The target is a BrnT family toxin from Paenibacillus.

Target sequence: MFDDEEDLFIWDDHNIDHIARHGVLPDEAEEAFWDEDRLPFHAHSGHRGIIGATDEGRRLVVIFVKKEGNRIRVITARNAEADEKKLYNKRRSSR

Starting minibinder sequence: SPEEIFAMMVEARRHTYKLKSKEDLRLAKRLASQIRKIHNSGGDPEEGIEELREIREVLRRDMRDPEQKRLLDELIDAVIEYLRRLMQ

Predicted starting complex, target first:
Amino acid sequence: MFDDEEDLFIWDDHNIDHIARHGVLPDEAEEAFWDEDRLPFHAHSGHRGIIGATDEGRRLVVIFVKKEGNRIRVITARNAEADEKKLYNKRRSSR
Amino acid sequence: SPEEIFAMMVEARRHTYKLKSKEDLRLAKRLASQIRKIHNSGGDPEEGIEELREIREVLRRDMRDPEQKRLLDELIDAVIEYLRRLMQ
Repeated sequence: MFDDEEDLFIWDDHNIDHIARHGVLPDEAEEAFWDEDRLPFHAHSGHRGIIGATDEGRRLVVIFVKKEGNRIRVITARNAEADEKKLYNKRRSSR
Repeated sequence: SPEEIFAMMVEARRHTYKLKSKEDLRLAKRLASQIRKIHNSGGDPEEGIEELREIREVLRRDMRDPEQKRLLDELIDAVIEYLRRLMQ
């Protein structure tokens, strides 16, 4: 079955290359975004963000903007830091 | 090298955003998933090569976009060569 999540994300060479510099694949950013336990937050830039886990358990911070048609453009994605992982873990345990 | 295989995973995904066919997209993502599996598993390189050859046959038969078909075919060559070097 074709997975509709691929139609939601806007990828181009710029954002693909940007997150690759942090060692992050587009597929990993998408997995973190769909994590049922993701922790949403507002970034200093004014963009929205999430802390989420990939299928392999890698915790990422994904910063994104919503576009027309409820599509998502990823601005950046990187490894979550220790304090961000603690926030993620605390939210999961309080659900 | 780990950096080399990571770049190949990026390349597989880069080709997907230009595809107009959902079937072409599905095939490209199947390749990307297989390359990622190879990177993550540490499994038998020869088995990985066989799986990539199977995906190549499907891509050559079914993928509609000729430019992306050519580029993904070249990418498969690069991954197979990477795996052969691991066997040495």

All structures and binding effects described here are computed, not measured.

## Glu11Gln

Against the starting design, our first template, Glu11Gln likely loses on predicted binding. Neither side chain at this helix 1 position keeps a hold on the target, so the contacts do not explain the loss. Glu11 stays.

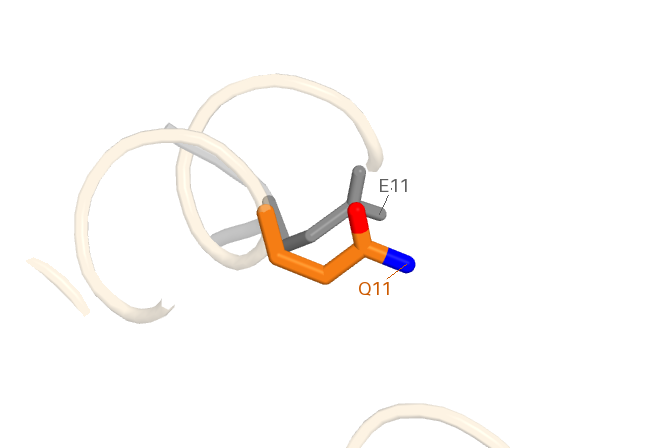
Glu11Gln, with the old side chain gray and the new one orange; target residues, blue elsewhere, are too distant to appear. In every panel, a dashed line is a polar contact in that particular model; some don't hold up in repeat predictions, and the text doesn't count them.

## Arg13Phe

Arg13Phe sharply lowers the binder's predicted affinity. Arg13, on helix 1, rests against target Pro26 and Asp27 and forms salt bridges with Asp27 and Glu30. Phenylalanine offers neither charge nor a polar group, which may matter beside these acids, but the variant cannot be placed reliably on the target. The template is unchanged.

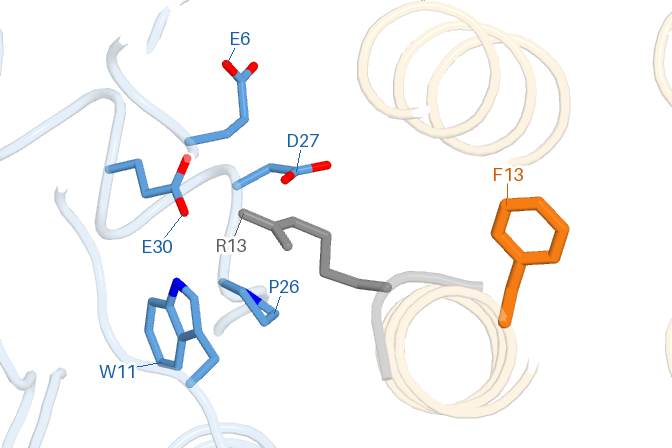
Arg13Phe laid onto the template's pose, with target Glu6, Trp11, Pro26, Asp27 and Glu30.

## Phe6Lys

The Phe6Lys variant is expected to lose much of its affinity. Phe6, on helix 1, covers target Ala20, Gly23, Val24 and Leu25, whereas lysine leaves the binding mode uncertain. A flexible, charged chain is probably a poor match for this nonpolar patch, and Phe6 is kept.

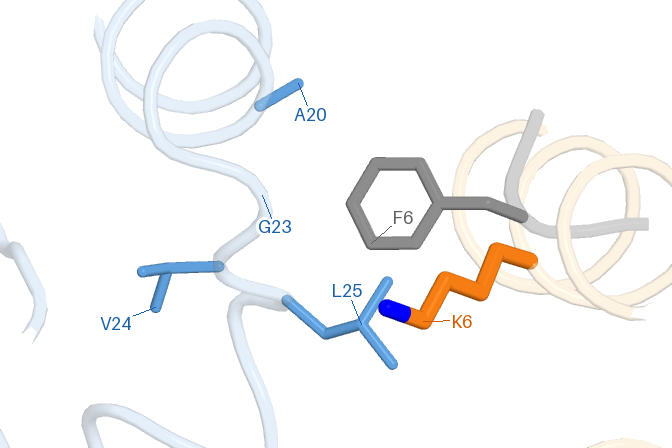
Phe6Lys beside target Ala20, Gly23, Val24 and Leu25.

## Arg13Trp/Glu46Arg/Gln68Met

Bearing Arg13Trp/Glu46Arg/Gln68Met, the binder is predicted to bind more strongly. Trp13 gives up arginine's salt bridges but spreads across target Leu25, Pro26 and Asp27. Binder Lys29 and Arg36 take over the pairings with Glu30 and Asp27, and Val10 meets target Ala20, although polar links to target Asp13 and Glu56 are lost.

Positions 46 and 68, on helices 3 and 4, make no lasting target contact, but no mutation can be credited separately. All three enter the template.

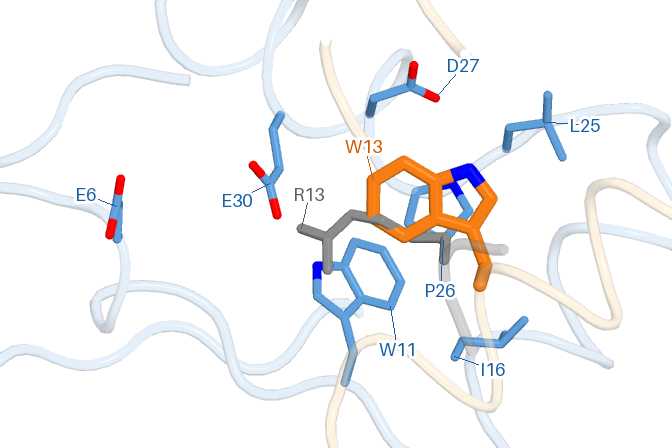
Arg13Trp among target residues including Leu25, Pro26, Asp27 and Glu30.

## Phe6Leu

By the model's reckoning, Phe6Leu gives a much weaker binder than the template. Leucine still touches target Leu25 but no longer reaches Ala20 or Gly23, and binder Lys22 loses its salt bridge to target Glu6. Hydrophobicity alone seems insufficient without the breadth of a ring, so Phe6 remains.

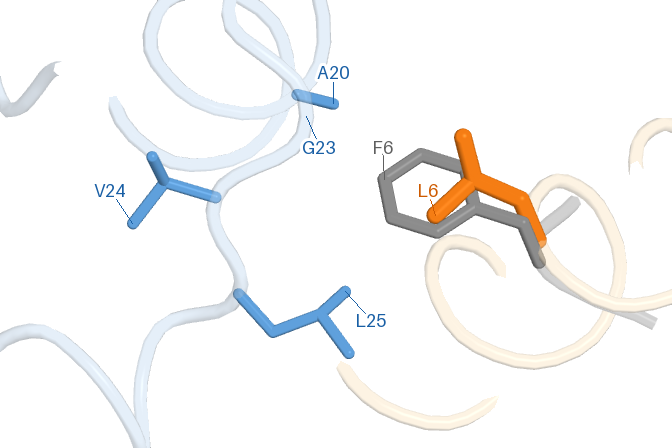
Phe6Leu with target Ala20, Gly23, Val24 and Leu25.

## Lys29Arg

With Lys29Arg, the complex is expected to form more readily. This helix 2 position keeps its salt bridge to target Glu30 and now also leans on target Glu6, which loses its pairing with binder Lys22. Arginine's broader tip may add useful contact in this particular background. Arg29 is carried forward.

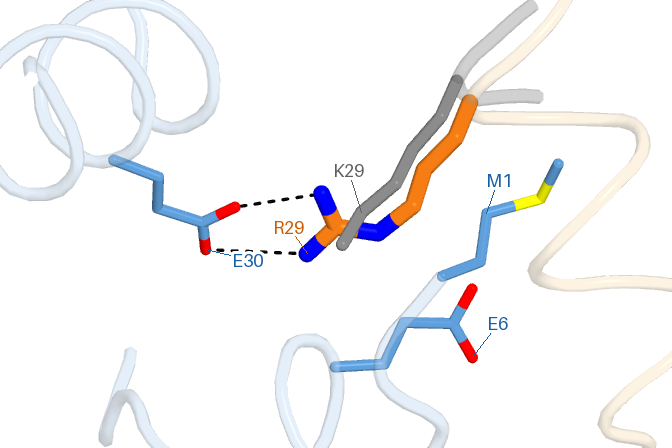
Lys29Arg near target Met1, Glu6 and Glu30.

## Asn40Thr

Asn40Thr likely ties with the template on predicted binding. Asn40, on helix 2, touches target Glu56 and hydrogen-bonds to it. Threonine keeps the contact without the bond, suggesting that the bond contributes little. The template retains Asn40.

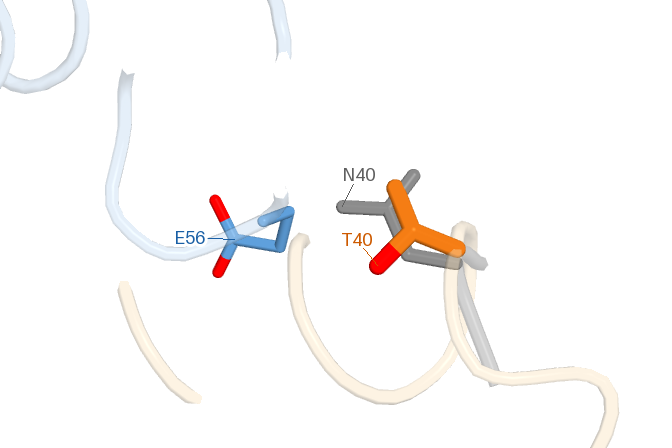
Asn40Thr next to target Glu56.

## Trp13Met/Arg14Glu/Tyr17His

Together, Trp13Met/Arg14Glu/Tyr17His greatly lower computed affinity and are not adopted. In the template, Trp13 lies on target Pro26 and Asp27, Arg14 pairs with target Asp17, and Tyr17 contacts target Trp11, Asp12, Asp13 and Ile16, hydrogen-bonding to Asp13.

The variant has no dependable bound arrangement. Glu14 may repel the nearby acids while the other two mutations reduce packing, but their effects cannot be separated.

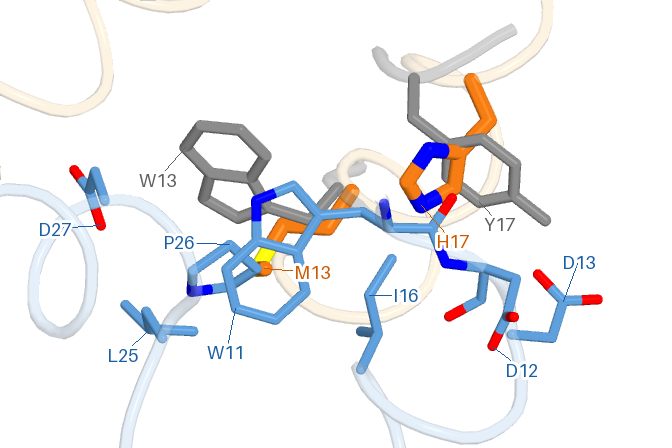
Tyr17His and Trp13Met laid onto the template's pose, with target residues including Trp11, Asp13, Ile16 and Pro26.

## Leu25Lys

The Leu25Lys variant is predicted to gain affinity. The binder's Leu25, on helix 2, has no persistent target partner in the template, whereas lysine forms a salt bridge with Asp7 in a target loop. This added charge pair plausibly explains the gain, and Lys25 joins the template.

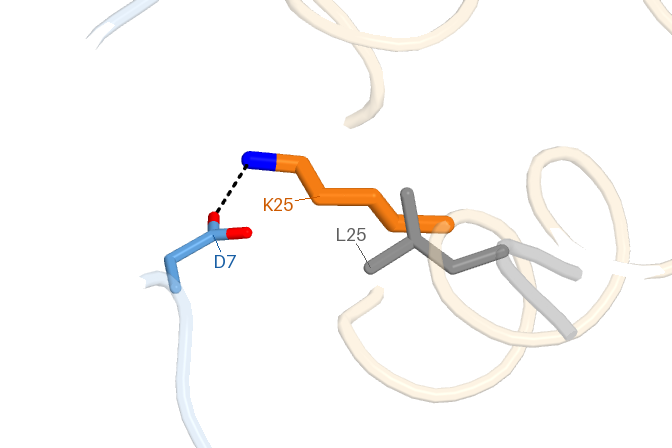
Binder Leu25Lys with target Asp7.

## Trp13Ser

Carrying Trp13Ser, the binder is modelled to bind less strongly. Of tryptophan's target partners, Leu25, Pro26 and Asp27, the small serine reaches only Pro26. Binder Arg36 also lets go of Leu25 and Asp27 and settles against target Glu56. Reduced coverage is the likely cost, and Trp13 stays.

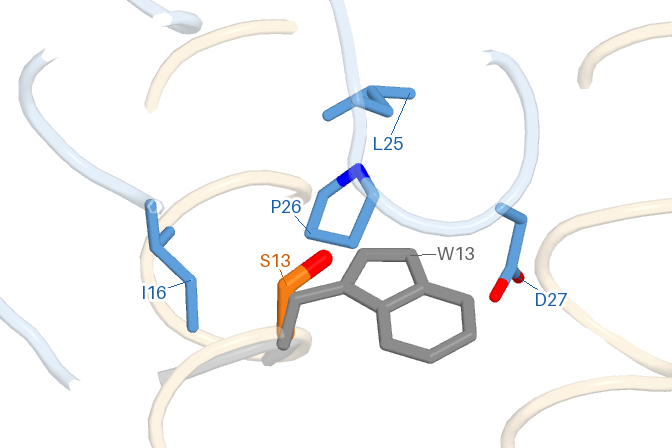
Trp13Ser with target Ile16, Leu25, Pro26 and Asp27.

## Asn40Ser

The model rates Asn40Ser about as good a binder as the template. Both asparagine and serine only graze target Glu56, so shortening the side chain seems to leave little to lose. The mutation is not taken up.

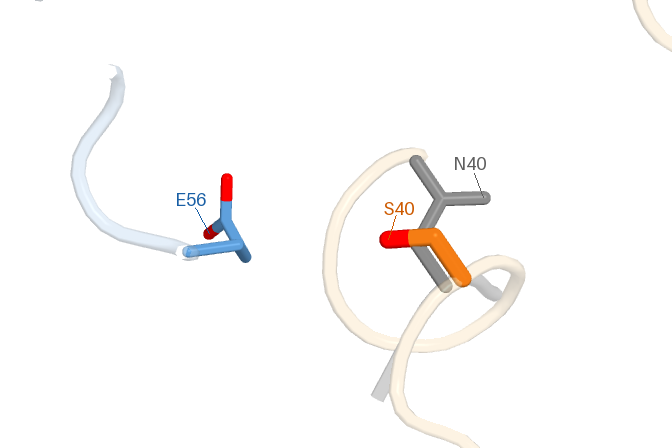
Asn40Ser beside target Glu56.

## Phe6Tyr

If the binder undergoes Phe6Tyr, its complex is expected to form about as readily. Tyrosine preserves the ring's contacts with target Ala20, Gly23 and Leu25 and adds hydrogen bonds to the backbone of Ala20 and Val24. Those bonds may merely repay the cost of taking the hydroxyl out of water, and binder Arg14 loses contact with target Asp13. Phe6 is retained.

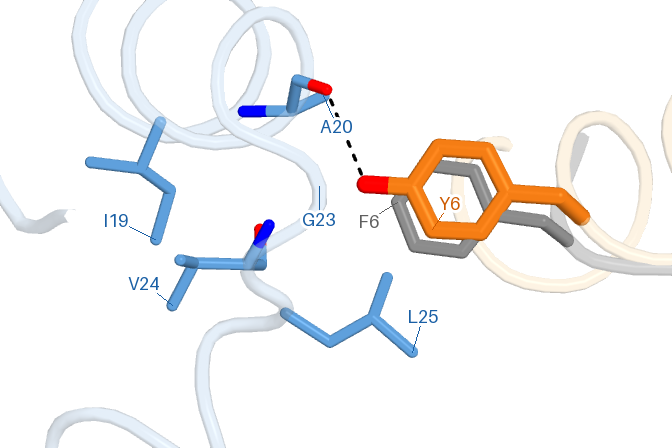
Phe6Tyr with target Ile19, Ala20, Gly23, Val24 and Leu25.

## Arg36Leu

Against the template, Arg36Leu is predicted to lose heavily on binding. From helix 2, Arg36 forms salt bridges with target Asp27, Glu28, Glu31 and Glu56 and also lies against target Leu25. Leucine keeps only that last contact. The acidic cluster appears to need a long, positive partner, so Arg36 stays.

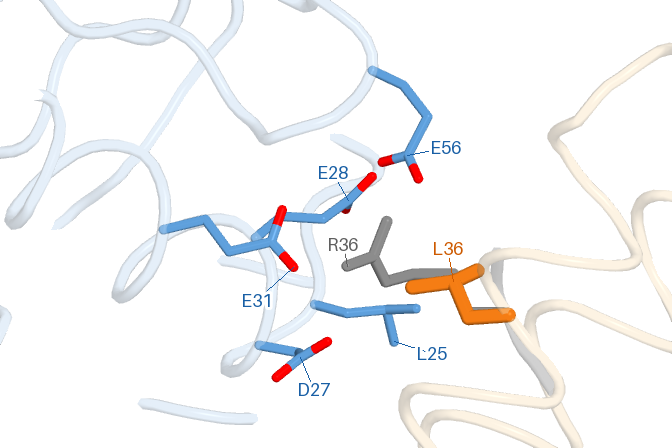
Arg36Leu with target Leu25, Asp27, Glu28, Glu31 and Glu56.

## Lys18Ala

Lys18Ala causes a large drop in modelled affinity. Lys18, on helix 1, makes a salt bridge with target Asp13, which alanine cannot reach. A hydrogen bond gained between binder Asn40 and target Glu56 does not compensate. The charge pair looks important, and Lys18 is kept.

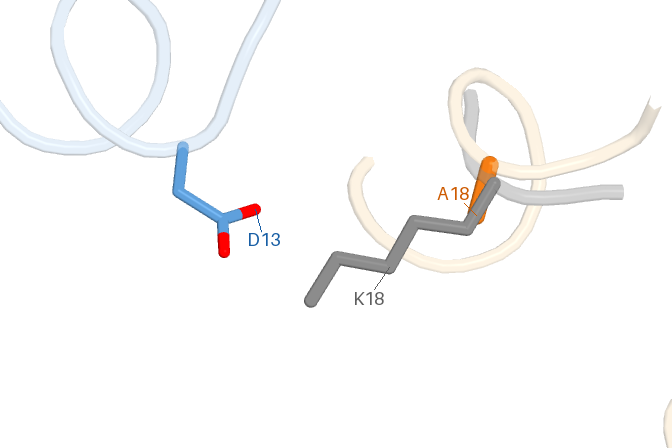
Lys18Ala near target Asp13.

## Trp13Asn

The Trp13Asn variant is expected to lose affinity. Asparagine still touches target Pro26 and Asp27 and hydrogen-bonds to the latter's backbone, but it misses target Leu25, which binder Val10 now meets. Binder Tyr17 and Lys25 also release target Ile16 and Asp7, respectively. A new hydrogen bond apparently cannot replace the large ring, so Trp13 remains.

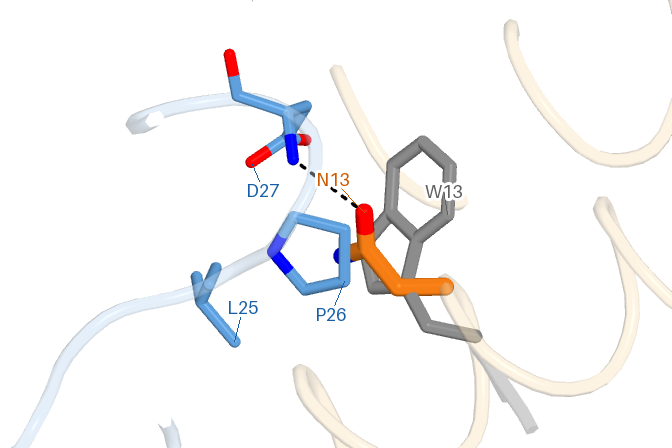
Trp13Asn with target Leu25, Pro26 and Asp27.

## Lys22Pro/Arg29Lys/Asn40Asp

With Lys22Pro/Arg29Lys/Asn40Asp, all on helix 2, the binder's predicted strength is about unchanged. Position 22 has no stable target contact before or after. Position 29 switches its salt bridge from target Glu30 to Asp7, and Asp40 brings a negative charge close to target Glu28. These effects may be small or may cancel, and the template stands.

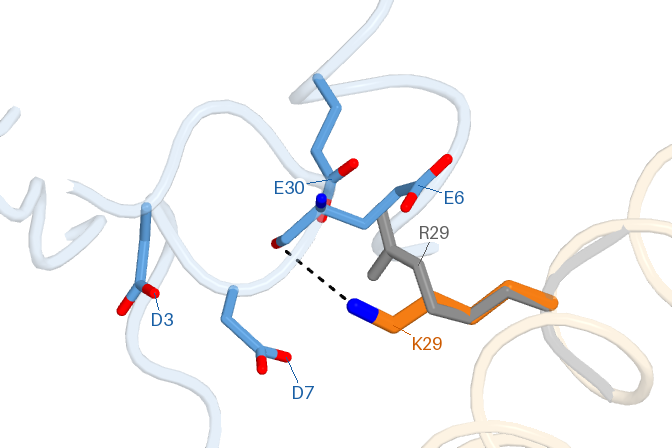
Arg29Lys with target Asp3, Glu6, Asp7 and Glu30.

## Arg14His

As modelled, Arg14His is a far weaker binder than the template. Histidine hydrogen-bonds to target Asp13 and Asp17 and touches Ile16, but arginine's salt bridge to Asp17 disappears. Because histidine is mostly neutral, this suggests that charge matters more here than added contacts. Arg14 stays.

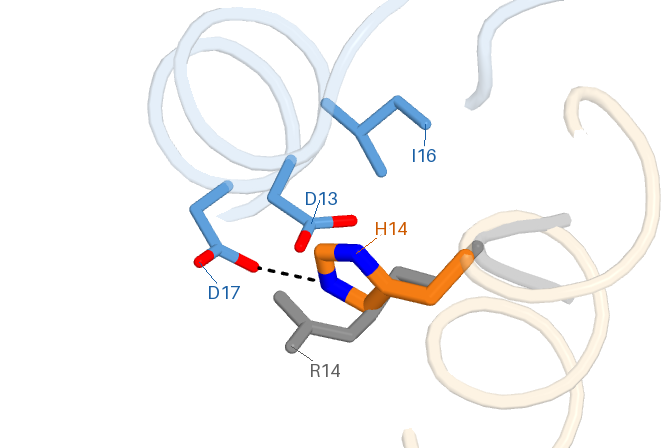
Arg14His with target Asp13, Ile16 and Asp17.

## Trp13Tyr/Lys25Arg/Glu57Ala

After Trp13Tyr/Lys25Arg/Glu57Ala, the complex is predicted to form about as readily as before. Tyr13 covers target Leu25, Pro26 and Asp27, as tryptophan does, and hydrogen-bonds to Asp27. Arg25 pairs with target Glu6 as well as Asp7, while position 57, on helix 3, has no regular target partner. Preserving both ring and charge may explain the tie. None of the three is adopted.

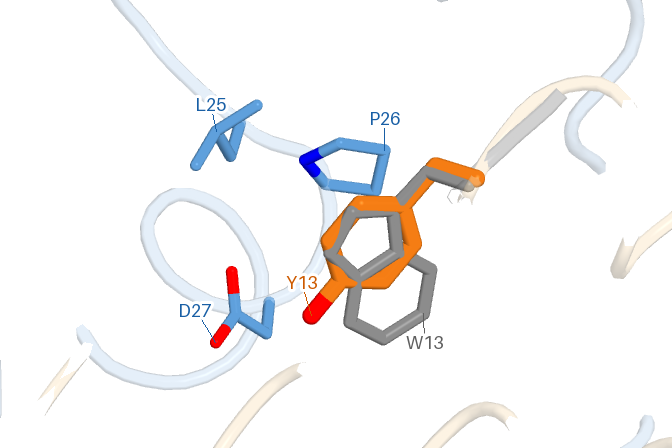
Trp13Tyr with target Leu25, Pro26 and Asp27.

## Arg29Lys

On its own, Arg29Lys likely ties with the template on computed binding. The salt bridge to target Glu30 fades to a glancing contact, and binder Tyr17 leaves target Ile16. Arginine's earlier advantage is not evident, perhaps because Lys25 now supplies positive charge nearby, though the contacts do not settle this. Arg29 is retained.

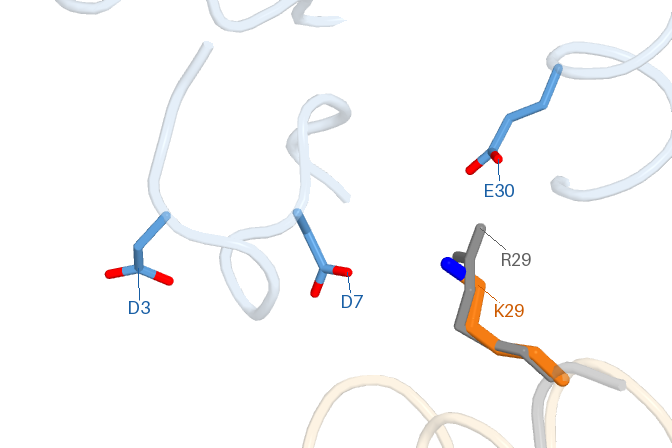
Arg29Lys with target Asp3, Asp7 and Glu30.

## What the predictions favor

The best design carries Arg13Trp/Leu25Lys/Lys29Arg/Glu46Arg/Gln68Met and is predicted to bind far more strongly than the starting one.

Final sequence: SPEEIFAMMVEAWRHTYKLKSKEDKRLARRLASQIRKIHNSGGDPREGIEELREIREVLRRDMRDPEMKRLLDELIDAVIEYLRRLMQ

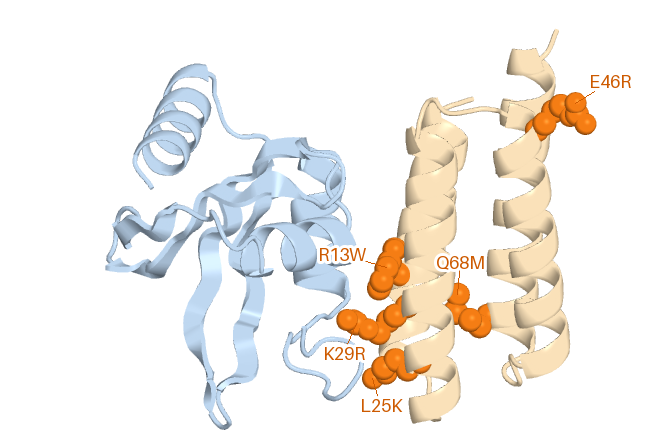
The final complex, with the target pale blue, the binder pale orange and side chains that differ from the start as orange spheres.

The predictions favor aromatic side chains over the target's Ala20 to Pro26 stretch. Binder position 6 accepts phenylalanine or tyrosine, but not leucine or lysine. Position 13 does well with tryptophan or tyrosine, each introduced alongside other mutations, and poorly with serine or asparagine. Phenylalanine fails there in the starting background, hinting that the ring also needs a polar group. Binder Tyr17 covers target Trp11, Ile16 and Pro26 but is never varied alone.

Around these rings, the predictions favor positive charges facing the target's acids: Arg14 for Asp17, Lys18 for Asp13, Arg36 for the cluster around Glu28, and lysine, or probably arginine, at 25 for Asp7. Position 29 takes either basic residue in the final background, and position 40 tolerates small polar ones. Avoid removing the charge at 14, 18 or 36 or shrinking the rings at 6 and 13 to small side chains, and do not count on extra hydrogen bonds to make up the difference.